A nanobody against a Corynebacterium methyltransferase-domain protein

The starting design was a nanobody of 123 residues, set against a Corynebacterium protein containing a methylated-DNA-[protein]-cysteine S-methyltransferase DNA binding domain. All structures and binding outcomes here were computed by a model, and none was measured. Residues are numbered sequentially along each chain, not by an antibody scheme.

Target sequence: MSESPLVKRVLAVVAVIPPGNVTSYGEVAKVAGCGARNVGTVLKRHGAGTAWWRVVRADGTSHDPVRAADYWDREAIAHAGGRVKMHEHGIDTRELQELME

Starting design: DVQLVESGGGLVQPGGSLRLSCAASGFTISTVWVGWFRQAPGKEREFIGGIIGDWNKTYYAVSVKGRFTISRDNSKNTLYLQMNSLRPEDTAVYYCAAELYGLEEGEIKVLYWGQGTLVTVSS

The nanobody used its framework as well as its three binding loops, CDR1 to CDR3. Its W33, F37, F47, Y59, E99 and L111 gathered around the target loop running from P18 to N21. To one side, CDR2 met target V16, E98 and L99. Elsewhere, I108 in CDR3 lay against target W53 and Y71, while framework residues E44, R45 and W113 met the target between R74 and A78. Each step was compared with the reference, the best design up to that point.

The first step made the edit W33M in CDR1, replacing a tryptophan that rested on target P19. The variant underperformed the starting design by a wide margin in silico, and the model could not place it reliably. Proline rings associate well with aromatic faces, and a flexible methionine was probably a poor substitute for the flat indole.

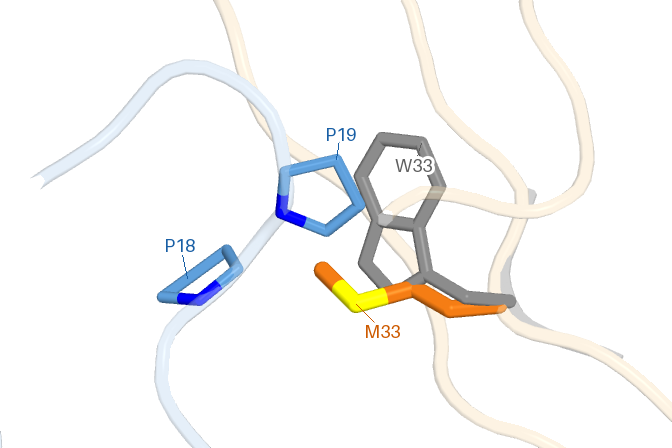
W33M laid onto the earlier design's pose, with the old side chain in gray, the new one in orange, and target P18 and P19 in blue. The close-ups each come from a single predicted structure, whose polar contacts are dashed; the description keeps to bonds found in a majority of the models.

K57W changed a CDR2 lysine that hydrogen-bonded to the backbone of target E98 and leaned on target L99. By the model, this variant was far less likely to bind. No dependable arrangement of the complex emerged. A slender, positively charged side chain presumably suited this acidic end of the target better than a bulky neutral ring.

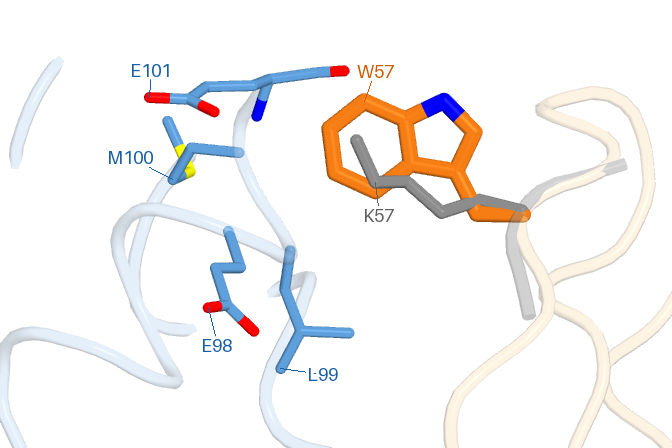
K57W laid onto the earlier design's pose, beside target E98, L99, M100 and E101.

In CDR3, I108P replaced the isoleucine lying against target W53 and Y71. It outperformed the starting design in silico and became the reference. The proline kept both aromatic partners and added target G49, while binder V110 came to rest on target R74. Proline restricts the backbone while still offering a nonpolar surface, so it may have held the loop in a shape that fitted.

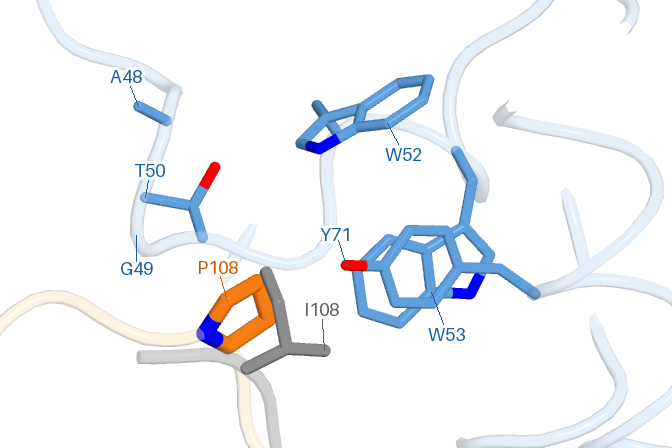
I108P with target G49, W53, Y71 and their neighbours.

The next step, W33F, put phenylalanine in place of the tryptophan over target P19. The model rated it less likely to bind than the reference, and tryptophan stayed. The new ring still met P19, so the difference probably lay in its smaller surface.

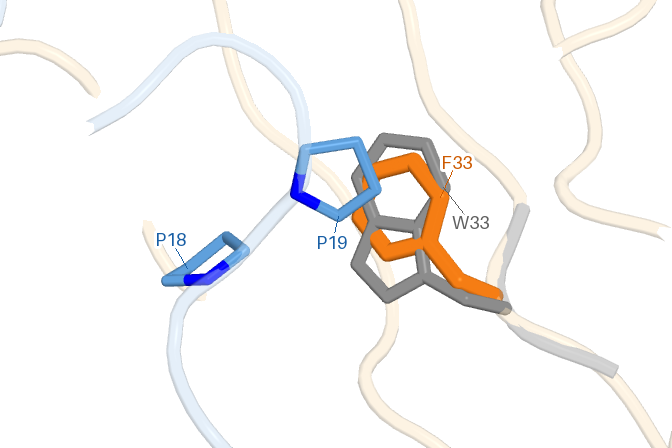
W33F next to target P18 and P19.

K109P altered a CDR3 lysine that only grazed target W53. The variant was more likely to bind, by the model, and the reference now carried I108P+K109P. The new proline settled against target T50, A51 and W53, although binder V110 left target R74 and binder W113 left target A76. Close nonpolar contact, perhaps helped by the stiffness of consecutive prolines, apparently outweighed those losses.

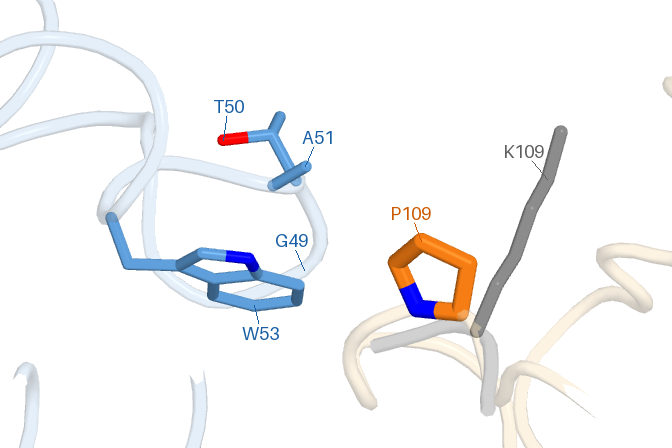
K109P with target G49, T50, A51 and W53.

E99W replaced a CDR3 glutamate that touched target P19 and formed a salt bridge with target R54, but also sat near the like charge of target E75. In silico it underperformed severely and was not kept. The model found no convincing placement for it. Any relief from repulsion seems to have counted for less than the loss of the salt bridge or the added bulk, two effects that this edit could not separate.

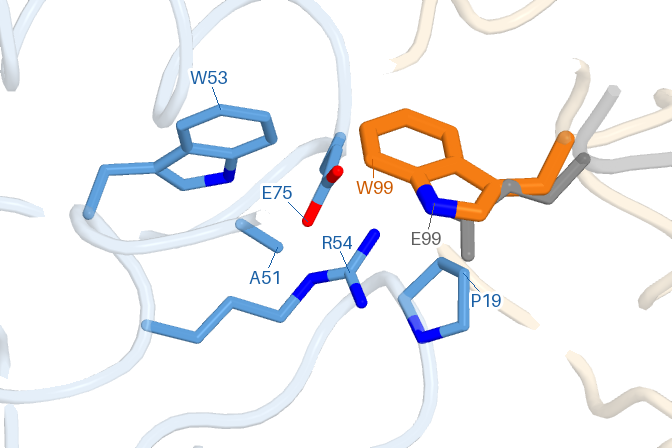
E99W among target P19, A51, W53, R54 and E75.

With K57Y, tyrosine took the place of the lysine that lay along target E98 and L99 and hydrogen-bonded to the E98 backbone. Predicted binding became much less likely, and the position of the nanobody was left uncertain. Tyrosine can donate a hydrogen bond, so that ability alone appeared insufficient. Like tryptophan, it lacked the charge and flexibility of lysine.

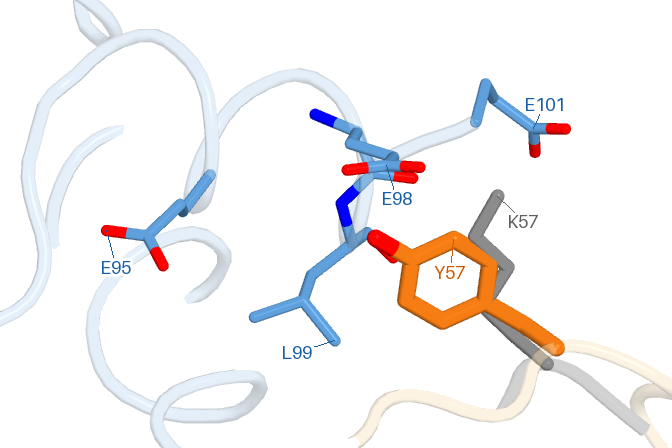
K57Y laid onto the earlier design's pose, near target E95, E98, L99 and E101.

L111Q exchanged the CDR3 leucine in contact with target P19 and E75 for glutamine. This variant greatly underperformed the reference in silico. Its modelled complex was too uncertain for contacts to be read. The two side chains are similar in size, which suggests that polarity was the difficulty: an amide is costly to bury against a proline ring that offers it no hydrogen bond.

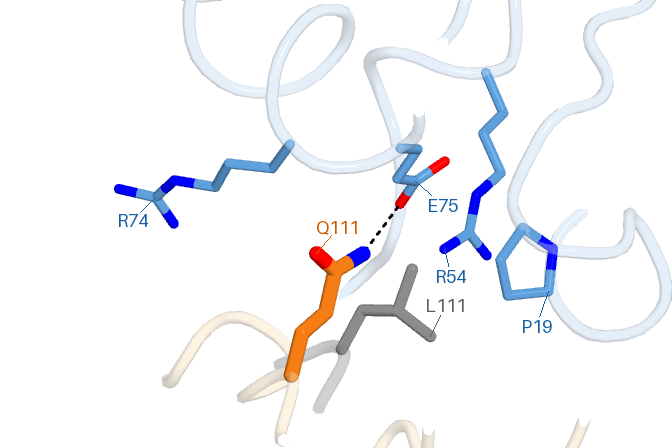
L111Q with target P19, R54, R74 and E75.

W55N changed a CDR2 tryptophan that had touched target V16 in the starting design but had no consistent partner in the reference. The model judged the variant more likely to bind, and I108P+K109P+W55N became the reference. The asparagine hydrogen-bonded to the backbone of target L99. Farther away, binder F37 gained target A76, binder E44 was no longer near the like charge of target E88, and binder W113 lost its hydrogen bond to the backbone of target R74. Trading an idle ring for a small polar group with a partner plausibly helped, as the distant shifts may have done.

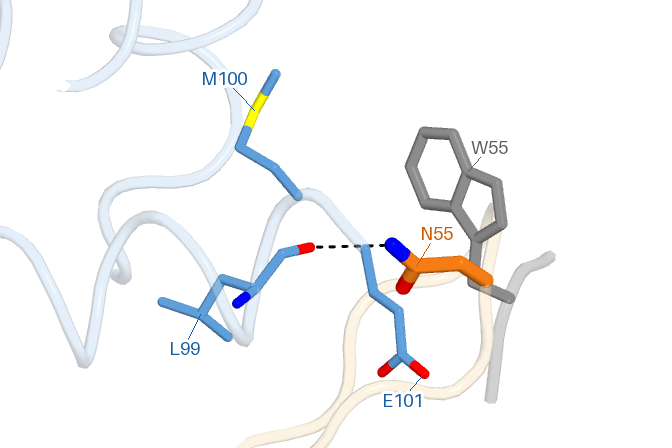
W55N beside target L99, M100 and E101.

G106R placed arginine at a CDR3 glycine that just brushed target A48 and G49. The variant performed about as well as the reference in silico and was not carried forward. The arginine lay against A48, and binder W113 regained its hydrogen bond to target R74. The position seemed to have room for a long side chain but little to offer it.

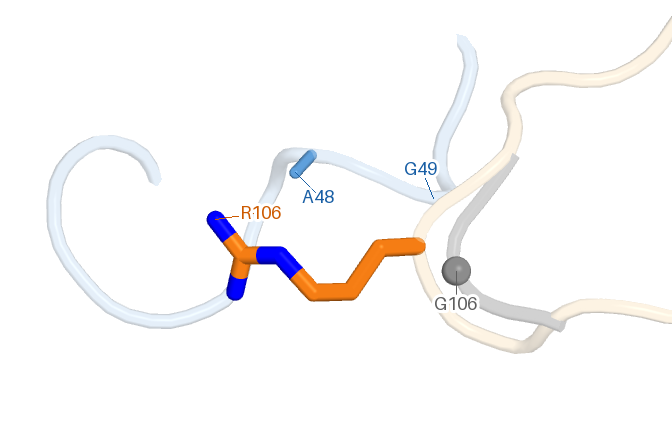
G106R near target A48 and G49.

P109T substituted threonine for the proline seated on target T50, A51 and W53. By the model, binding was far less likely, so proline remained. The threonine only skimmed target W53 and R54, binder I52 lost target V16 and L99, and binder F37 lost target A76. A salt bridge from binder E44 to target K85 and the returning W113 hydrogen bond did not compensate, and E44 was again near target E88. Neither threonine nor lysine had filled this spot, which pointed to the shape and rigidity of the proline ring.

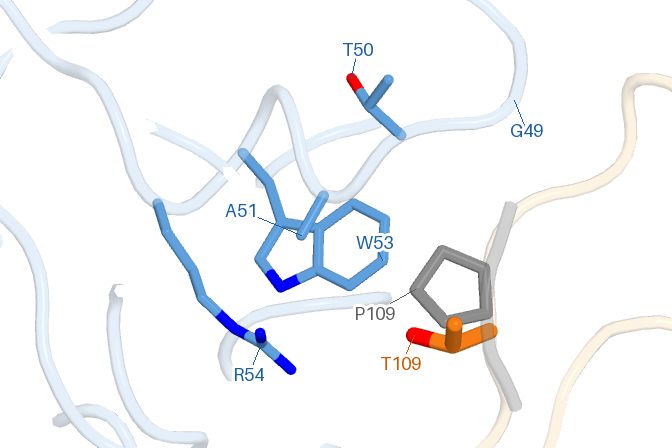
P109T with target G49, T50, A51, W53 and R54.

In CDR2, I52P replaced an isoleucine nestled against target V16 and L99. It underperformed in silico, leaving the reference unchanged. The proline made no lasting contact with the target. Binder F37 and Y59 also lost target A76 and I91, respectively, though binder W113 engaged target R74 and E75. Proline probably lacked the reach to cover this hydrophobic patch and may have disturbed the local backbone.

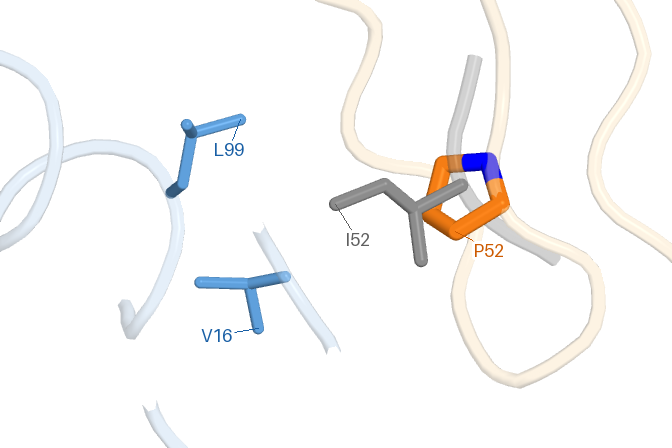
I52P beside target V16 and L99.

Y101P changed a CDR3 tyrosine that made only glancing contact with target G49. The model found the variant about equally likely to bind, and the reference stood. The proline had no regular partner, and the other contacts were unaltered. The aromatic ring apparently contributed little, and constraining the backbone here brought no evident benefit.

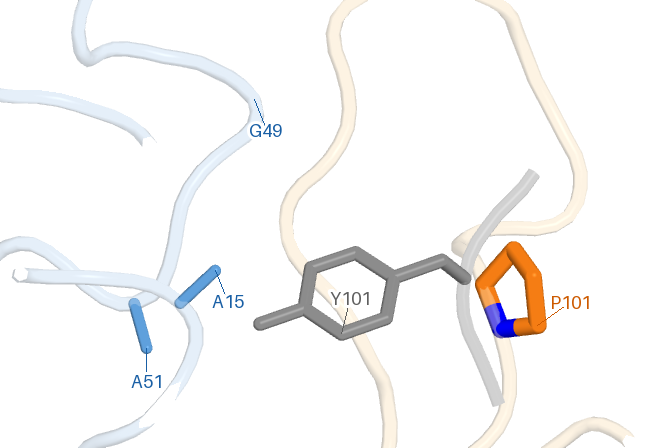
Y101P with target A15, G49 and A51.

W33Y put tyrosine in place of the tryptophan, which by now covered both target P18 and P19. The result underperformed the reference in silico and was set aside. Tyrosine touched both prolines, and binder I52 also reached P18, so no missing partner explained the decline. As with phenylalanine, a single ring seemed to cover the site less well than an indole.

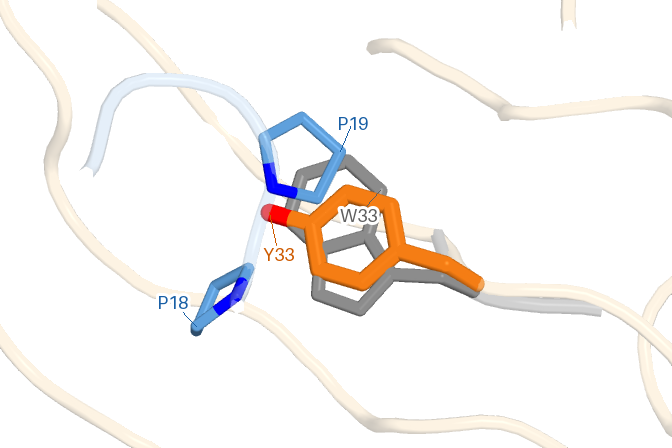
W33Y against target P18 and P19.

K57L replaced the lysine that, in this reference, rested on target L99 and formed a salt bridge with target E101. The model made this variant much less likely to bind. Leucine touched both residues but could not pair with the charge. Binder I52 lost target L99 and binder F37 lost target A76, while binder W113 gained target R74 and E75. Together with the tryptophan and tyrosine variants, this suggested that the positive charge mattered more than nonpolar contact.

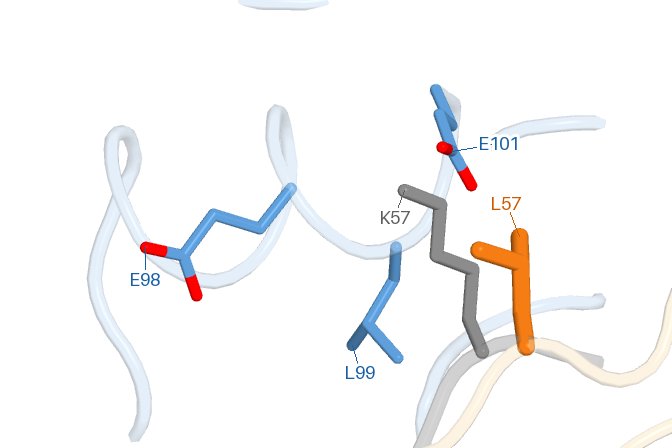
K57L near target E98, L99 and E101.

W33M was then made in the reference carrying I108P+K109P+W55N, removing the indole from target P18 and P19. It underperformed heavily in silico. This time the model did place the methionine, against target V16, P18 and P19. Binder I52 gained target P18, binder F37 traded target A76 for P19, and binder E44 approached the like charge of target E88. Touching more residues apparently did not make up for the loss of a broad aromatic face.

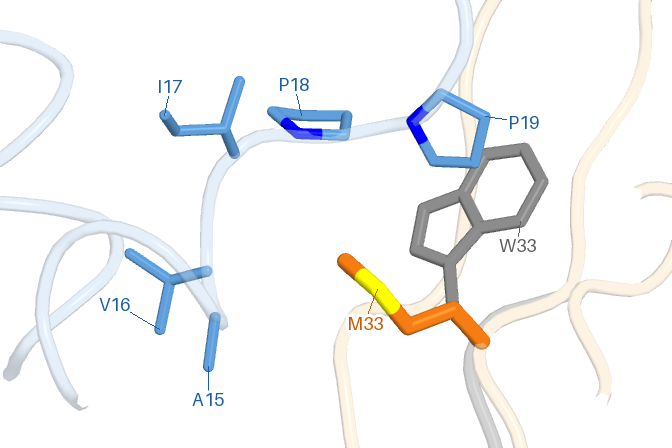
W33M with the target stretch from A15 to P19.

The best design overall carried W55N+I108P+K109P. By the model it was far more likely to bind than the starting design, and its interface was predicted with confidence.

Final design: DVQLVESGGGLVQPGGSLRLSCAASGFTISTVWVGWFRQAPGKEREFIGGIIGDNNKTYYAVSVKGRFTISRDNSKNTLYLQMNSLRPEDTAVYYCAAELYGLEEGEPPVLYWGQGTLVTVSS

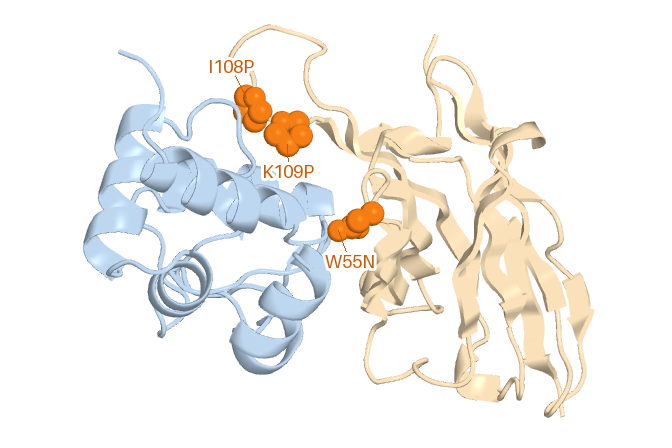
The final complex, with the target in pale blue, the binder in pale orange, and the side chains that differ from the start as orange spheres.

The predictions favored a binder that enclosed the target loop from P18 to N21 in aromatic and aliphatic side chains. At binder position 33, tryptophan did best, single rings did worse, and methionine did far worse. Position 111 favored nonpolar leucine over glutamine. Binder F37, R45, F47 and Y59 completed this surface, with Y59 hydrogen-bonding to target E95, although none of these was varied.

Around that centre, the model favored two charge pairs, binder E99 with target R54 and binder K57 with target E101. It also preferred isoleucine at binder position 52 against target V16 and L99, a small hydrogen-bonding asparagine at 55, and prolines at 108 and 109 beside target W53. Binder positions 101 and 106 were indifferent to the edits tried. The changes to avoid, on these predictions, were shrinking the ring at 33, making 111 polar, replacing either paired charge with a neutral side chain, and giving up the proline at 109. Proline was no general remedy, since it helped only where its ring also lay against the target.